# Reading the interface between a minibinder and L-rhamnose mutarotase

The starting design is an 89-residue minibinder that lays two helices against bacterial L-rhamnose mutarotase. Nothing here is measured: every structure and every effect on binding is predicted.

Target sequence: MTRVCFTLQVDPAKLDAYREAHAAVWPEMLRALADTGWHDYRLFLRPDGLLVGILETEDFAAAQEAMARTEVNARWQAAMAGFFPSLGEARPDQGMVVLDQVFHLEEQLG

Starting binder sequence: SRAERLRRRIRNTKNSIRAIELQLKATKFYLGKSQAELAAVGDEPSPEREKLQGQVAWLQQNLTLLQAQHAIAQARLARHQAALEEALS

Folding the sequences together gives this model.
Amino acid sequence: MTRVCFTLQVDPAKLDAYREAHAAVWPEMLRALADTGWHDYRLFLRPDGLLVGILETEDFAAAQEAMARTEVNARWQAAMAGFFPSLGEARPDQGMVVLDQVFHLEEQLG
Amino acid sequence: SRAERLRRRIRNTKNSIRAIELQLKATKFYLGKSQAELAAVGDEPSPEREKLQGQVAWLQQNLTLLQAQHAIAQARLARHQAALEEALS
Repeated sequence: MTRVCFTLQVDPAKLDAYREAHAAVWPEMLRALADTGWHDYRLFLRPDGLLVGILETEDFAAAQEAMARTEVNARWQAAMAGFFPSLGEARPDQGMVVLDQVFHLEEQLG
Repeated sequence: SRAERLRRRIRNTKNSIRAIELQLKATKFYLGKSQAELAAVGDEPSPEREKLQGQVAWLQQNLTLLQAQHAIAQARLARHQAALEEALS
């Protein structure tokens, strides 16, 4: 297991709609995330639209590729596309910036 | 042990590099698409041109950030691999 952190940019004009869309995510989408290796997955939203995702996974590239093969993800990414106008035709899961972890307390404690 | 810690760091860094490379590939592709669309609409100011300019600027920023993260991760991998080799010698 490793910690992953990424950023996306949500249209600042649509933050309330974005929050509402995530208040009760589709059960099939939740199951697909769990089954493809997304653990303790949380999204944080800054008032200017900066979206920060954090999760634990064994292999994030593999988790993304497995998720990309699911039909529910295709429907979900299409439903979410309007929140990310800066990405053009790229899906939100194709526009992430993966951040560099610079510190992990428990790893150094032993 | 130190060797076990270094092996874990190497595995995690390799996983991060693959994730960055996945995003690099997608970002390069869609940046190129947006650039072509921008060129096709011509130089006359318009709402469509302005939107495409924003998309190109954003995707270029993402590409720059991902390239920087990729370079940092590659350097970190090399340092961990060298340190592991030293620890095992």

On the binder's first helix, Asn15 and Arg18 meet target Asp59, while Gln23 hydrogen-bonds to target Gln64 and the backbone of Asp93 and Met96. Further along, binder Tyr30 rests on the target loop bearing Glu89, Ala90 and Gln94. The second helix runs past target Ser86, Val97 and Asp100. Each mutant is compared with its parent, the best design up to that point.

## 1. p.Arg9Tyr and p.Ser16Thr

The changes are p.Arg9Tyr and p.Ser16Thr, both in the first helix. The predicted hold on the target is tighter.

Binder Arg9 forms a salt bridge with target Glu107, whereas tyrosine hydrogen-bonds to that glutamate and lies against it. Binder Thr16 just grazes target Val98. Elsewhere, binder Asn12 gains contact with target Thr2, and binder Arg5 loses its bridge to Glu107. Neither substitution can be credited alone, and both carry forward.

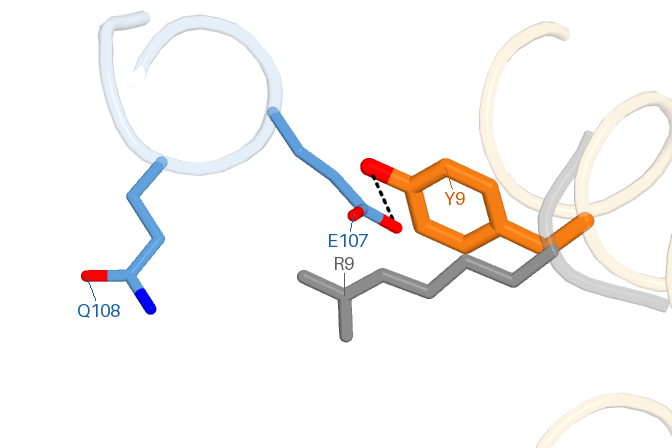
The p.Arg9Tyr substitution, with the old side chain gray, the new one orange, and target Glu107 and Gln108 blue. Each close-up shows one of several predicted models, with close polar atoms joined by dashes; the discussion ignores those that don't recur across predictions.

## 2. p.Asn15Phe

Setting p.Asn15Phe against the parent gives the parent a large advantage in predicted binding.

Binder Asn15 hydrogen-bonds to the backbone of target Glu58 and touches Asp59. A phenyl ring cannot make that bond and may be too bulky here, though the mutant has no reliable pose in which to check this.

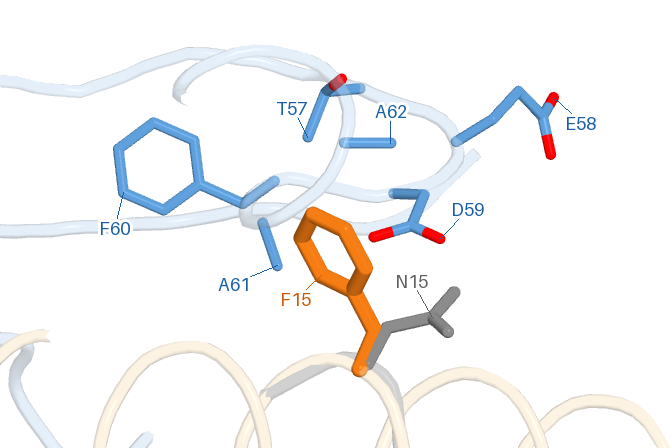
The p.Asn15Phe mutant laid onto the parent's pose, beside target residues Thr57 to Ala62.

## 3. p.Asn12Met and p.Arg76Trp

According to the structural model, p.Asn12Met with p.Arg76Trp greatly decreases binding.

In the parent, binder Asn12 touches target Thr2, and Arg76 on the second helix pairs with target Asp100 and bonds to the Gln101 backbone. Tryptophan gives up that charge pairing, but the mutant cannot be placed with confidence, and either substitution could be responsible.

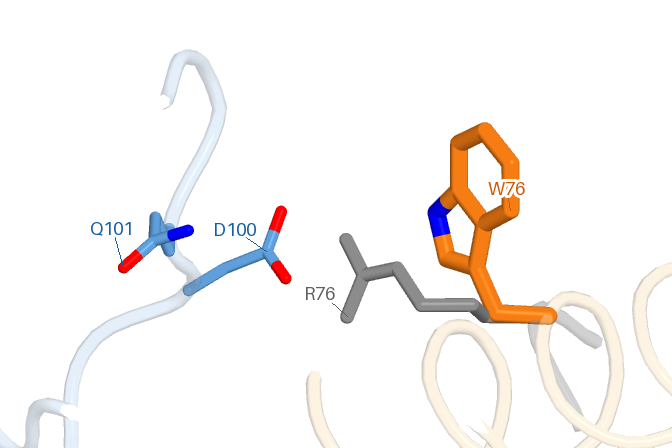
The p.Arg76Trp substitution laid onto the parent's pose, near target Asp100 and Gln101.

## 4. p.Asn12Phe

With p.Asn12Phe in place, predicted binding falls sharply.

The small amide beside target Thr2 becomes an aromatic ring, and no dependable pose emerges. Both mutants with a larger, nonpolar residue at binder position 12 fare badly, suggesting a tight or polar site, although only this one isolates the position.

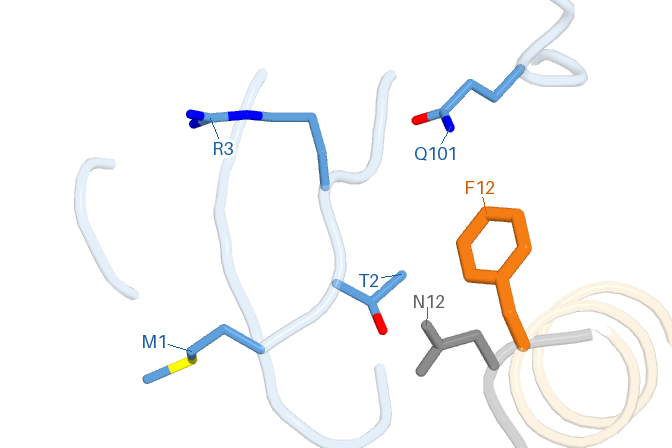
The p.Asn12Phe substitution with target Met1, Thr2, Arg3 and Gln101.

## 5. p.Arg18Lys

The change is p.Arg18Lys, in the first helix. The modelled hold is looser.

Lysine keeps the salt bridge to target Asp59 and packs against Asp59 and Ala61, while binder Gln23 loses its packing on target Gln94. Charge alone seems insufficient. Arginine's longer reach may seat the helix better, but the local contacts do not clearly explain the loss.

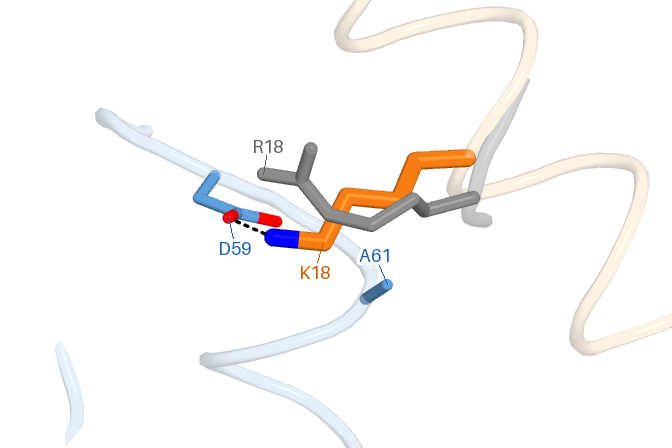
The p.Arg18Lys substitution beside target Asp59 and Ala61.

## 6. p.Glu37Lys

Between p.Glu37Lys and the parent, the advantage in computed binding goes to the mutant.

Glu37, on the binder's first helix, puts a negative charge near target Glu89. Lysine turns that likely repulsion into a salt bridge, joining binder Lys33 on the same acid. This mutant becomes the parent.

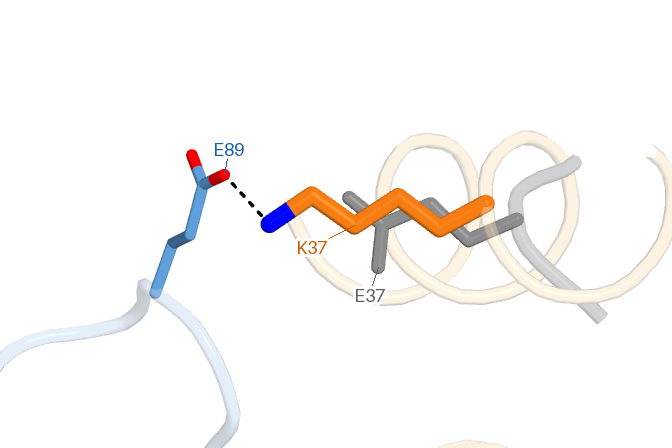
The p.Glu37Lys substitution beside target Glu89.

## 7. p.Thr16Met and p.Ala19Arg

The model predicts that p.Thr16Met with p.Ala19Arg strongly decreases binding.

Binder Met16 loses threonine's light touch on target Val98. Binder Arg19 keeps alanine's contacts with target Phe60 and Ala61 and also reaches Val98. Despite some new contacts elsewhere, binder Asn12, Asn15 and Ile20 each lose an interaction. The longer side chains may shift the first helix, but their effects cannot be separated.

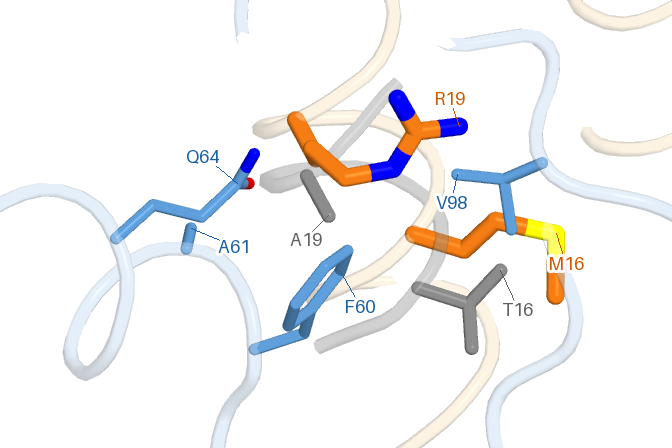
The p.Ala19Arg and p.Thr16Met substitutions with target Phe60, Ala61, Gln64 and Val98.

## 8. p.Tyr30Lys

With p.Tyr30Lys, computed binding drops steeply.

The binder's tyrosine spreads across target Glu89, Ala90 and Gln94. The mutant adopts a different pose, with lysine against target Pro85. The broad ring probably helps set the binder's orientation in a way a flexible chain cannot.

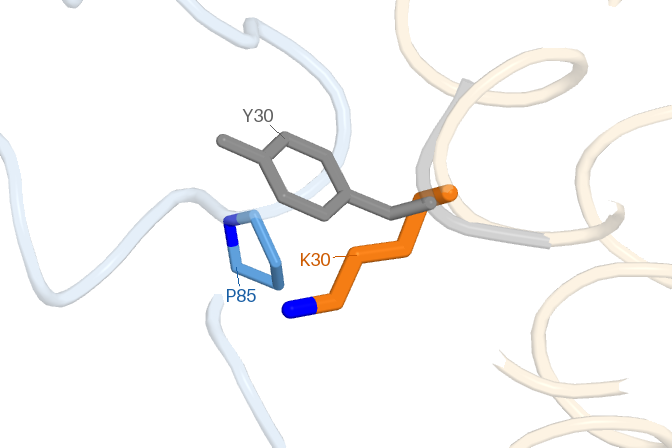
The p.Tyr30Lys substitution near target Pro85, with the parent laid onto the new pose.

## 9. p.Leu22Asp and p.Lys33Asn

The changes are p.Leu22Asp and p.Lys33Asn, in the first helix. The expected hold is much looser.

Aspartate replaces leucine's packing on target Ala61 and Glu65 with a like charge near Glu65. Asparagine gives up the salt bridge to target Glu89 and scarcely reaches it. Binder Gln23 also loses part of its hydrogen-bond network. Both substitutions make the binder more negative against an acidic surface, so both may contribute.

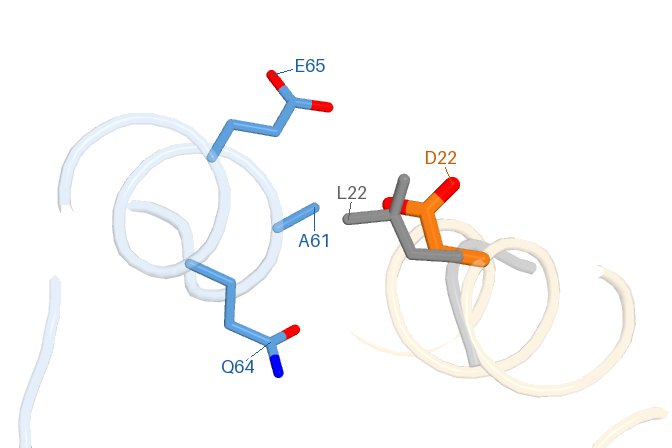
The p.Leu22Asp substitution with target Ala61, Gln64 and Glu65.

## 10. p.Ser34Ala and p.His80Asp

Comparing p.Ser34Ala plus p.His80Asp with the parent gives roughly a tie in predicted binding.

Binder Ser34 only brushes target Gly88, so alanine has little to lose, and neither residue at binder position 80 keeps in contact with the target. Binder Gln55 gains a hydrogen bond to the backbone of target Pro85 without evident net benefit. The parent stays.

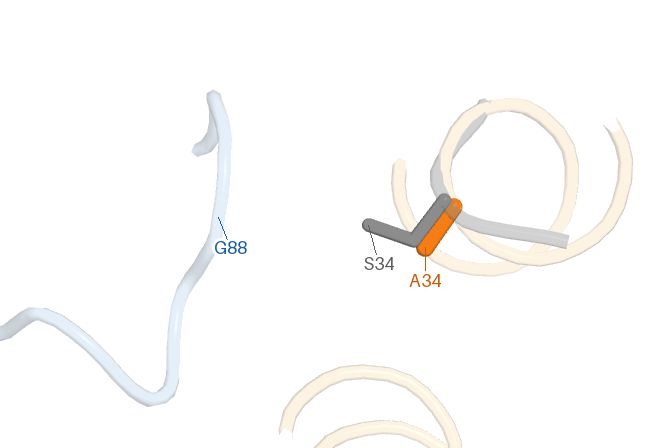
The p.Ser34Ala substitution beside target Gly88.

## 11. p.Leu59Phe

In the structural model, p.Leu59Phe decreases binding.

Leu59, on the binder's second helix, sits against target Leu87. Phenylalanine keeps that contact and adds target Ala90, but binder Ala19, Ile20 and Leu22 each lose some packing. The ring may fit locally at the expense of the other helix.

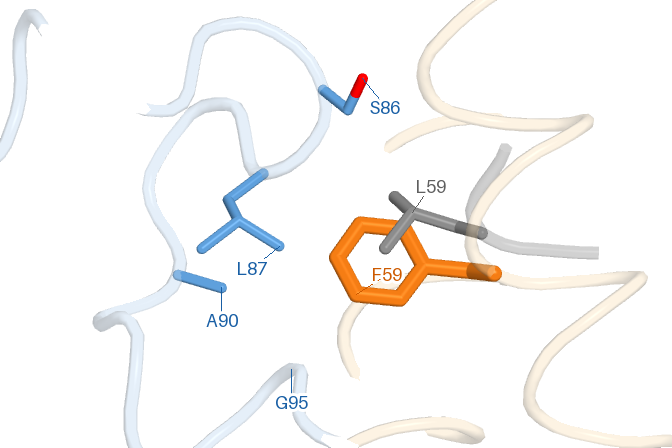
The p.Leu59Phe substitution with target Ser86, Leu87, Ala90 and Gly95.

## 12. p.Ala26Gln and p.Asn62Phe

With p.Ala26Gln and p.Asn62Phe in place, predicted binding falls far below the parent's.

Binder Ala26 lies against target Gln94, while binder Asn62 bonds to the backbone of target Gly95 and touches Val97. Enlarging both may crowd the middle of the interface, and phenylalanine cannot supply the hydrogen bond. With no trustworthy pose, the cause remains uncertain.

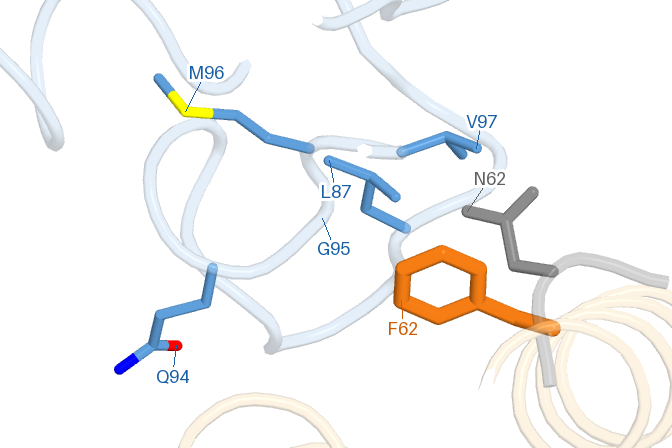
The p.Asn62Phe substitution with target Leu87 and Gln94 to Val97.

## 13. p.Ala73Arg

The change is p.Ala73Arg, in the second helix. The computed hold is tighter.

Alanine makes no lasting contact here. Arginine reaches target Asp100, packs against it, forms a salt bridge and also bonds to the Leu99 backbone. These gains apparently outweigh the lost contacts of binder Ile72 with Asp100 and binder Arg76 with target Gln101. The substitution carries forward.

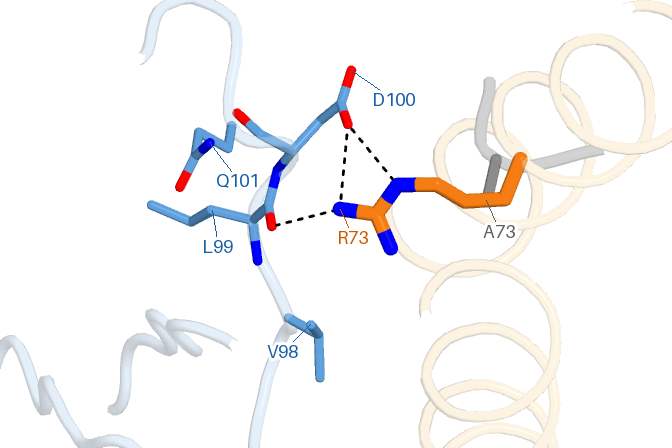
The p.Ala73Arg substitution with target Val98, Leu99, Asp100 and Gln101.

## 14. p.Leu22Asn

Against the parent, p.Leu22Asn comes out about even in modelled binding.

The binder trades leucine's packing on target Ala61, Gln64 and Glu65 for a hydrogen bond to Glu65, and its first-helix neighbours lose some contacts. Tolerance of a neutral amide suggests that any harm from the earlier aspartate comes from charge. Leucine is retained.

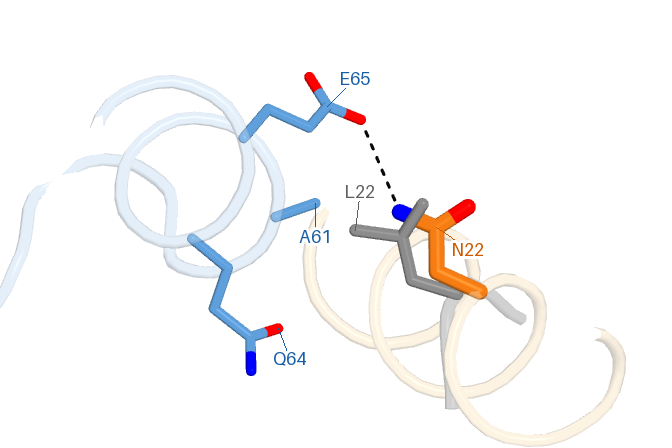
The p.Leu22Asn substitution with target Ala61, Gln64 and Glu65.

## 15. p.Ala26Ser and p.Arg73Ala

According to the model, p.Ala26Ser with p.Arg73Ala leaves binding essentially unaffected.

Binder Ser26 still packs against target Gln94 and adds a hydrogen bond to its backbone. Removing binder Arg73 forfeits its contacts with target Leu99 and Asp100, while binder Ile72 and Arg76 regain theirs. Since arginine alone is favorable, serine may be offsetting its removal. Neither substitution is kept.

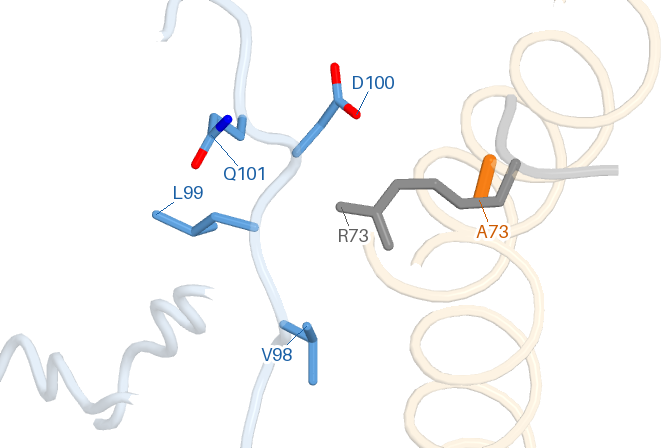
The p.Arg73Ala substitution beside target residues Val98 to Gln101.

## 16. p.Trp58His

With p.Trp58His in the second helix, predicted binding rises.

Like tryptophan, histidine rests on target Gln9 and Ser86 and hydrogen-bonds to Ser86. Binder Leu66 loses contact with target Val97. A smaller, more polar ring may suit these polar neighbours, but the contacts do not explain the gain. This mutant becomes the parent.

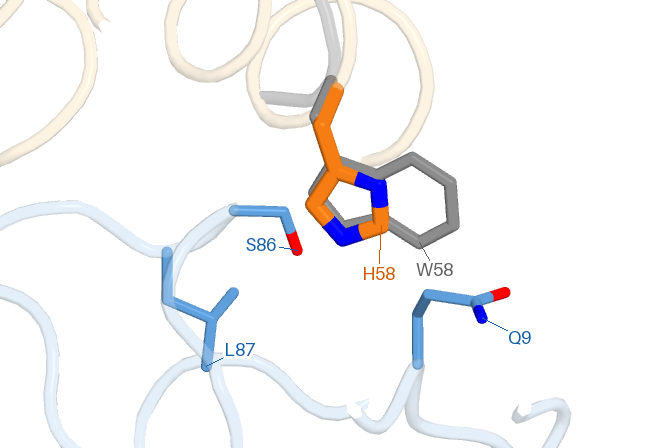
The p.Trp58His substitution with target Gln9, Ser86 and Leu87.

## 17. p.Asn15Ser

The change is p.Asn15Ser. The predicted hold is neither appreciably tighter nor looser.

Serine exchanges asparagine's bond to the backbone of target Glu58 for bonds to Asp59 and the Phe60 backbone. Taken with the phenylalanine result, this suggests that binder position 15 suits a small hydrogen-bonding side chain. The parent keeps asparagine.

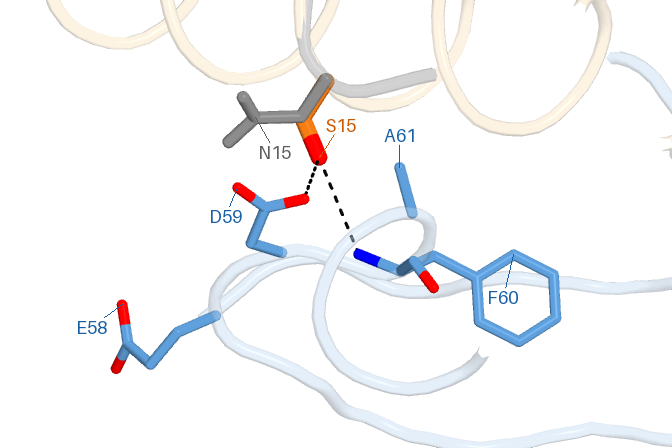
The p.Asn15Ser substitution with target Glu58, Asp59, Phe60 and Ala61.

## 18. p.Leu59Tyr

Between p.Leu59Tyr and the parent, computed binding strongly favors the parent.

Tyrosine stays against target Leu87 and adds a bond to its backbone. Despite further gains elsewhere, binder Gln23 loses its packing on target Gln94 and its bond to the Gly95 backbone. As with phenylalanine, an aromatic ring here seems to disturb the first helix.

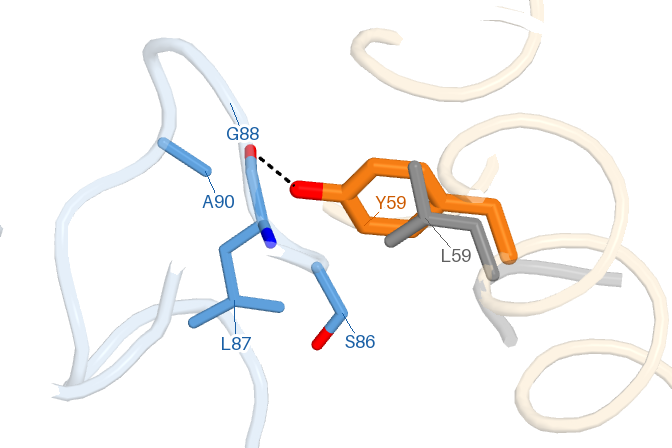
The p.Leu59Tyr substitution with target Ser86, Leu87, Gly88 and Ala90.

## The best design and what the target asks of a binder

The best design carries p.Arg9Tyr, p.Ser16Thr, p.Glu37Lys, p.Trp58His and p.Ala73Arg. It is predicted to bind far better than the start, with a confidently modelled interface.

Final binder sequence: SRAERLRRYIRNTKNTIRAIELQLKATKFYLGKSQAKLAAVGDEPSPEREKLQGQVAHLQQNLTLLQAQHAIRQARLARHQAALEEALS

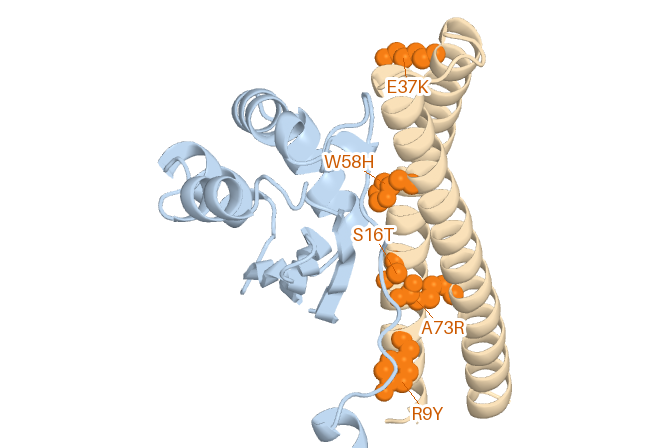
The final complex, with the target pale blue, the binder pale orange, and side chains that differ from the start as orange spheres.

The predictions favor positive side chains facing the target's acids: binder Arg18 at Asp59 and Glu65, binder Lys33 and Lys37 at Glu89, and binder Arg73 and Arg76 at Asp100. At position 18, arginine outperforms lysine. Binder Tyr9 meets target Glu107, though its benefit is seen only together with Thr16.

In the middle, the favored binder uses the amides of Gln23 and Asn62 to bond to target backbone, and the ring of Tyr30 to cover a loop. The predictions also prefer histidine to tryptophan at binder position 58, leucine at 59 and a small polar residue at 15. Position 22 accepts leucine or asparagine. Small residues appear safest at 19 and 26, although that evidence comes from paired substitutions.

The predictions argue against binder acids near target Glu89 and probably Glu65, and against aromatic bulk at binder positions 12, 15 and 59. A new local contact is best judged by what happens to the rest of the interface.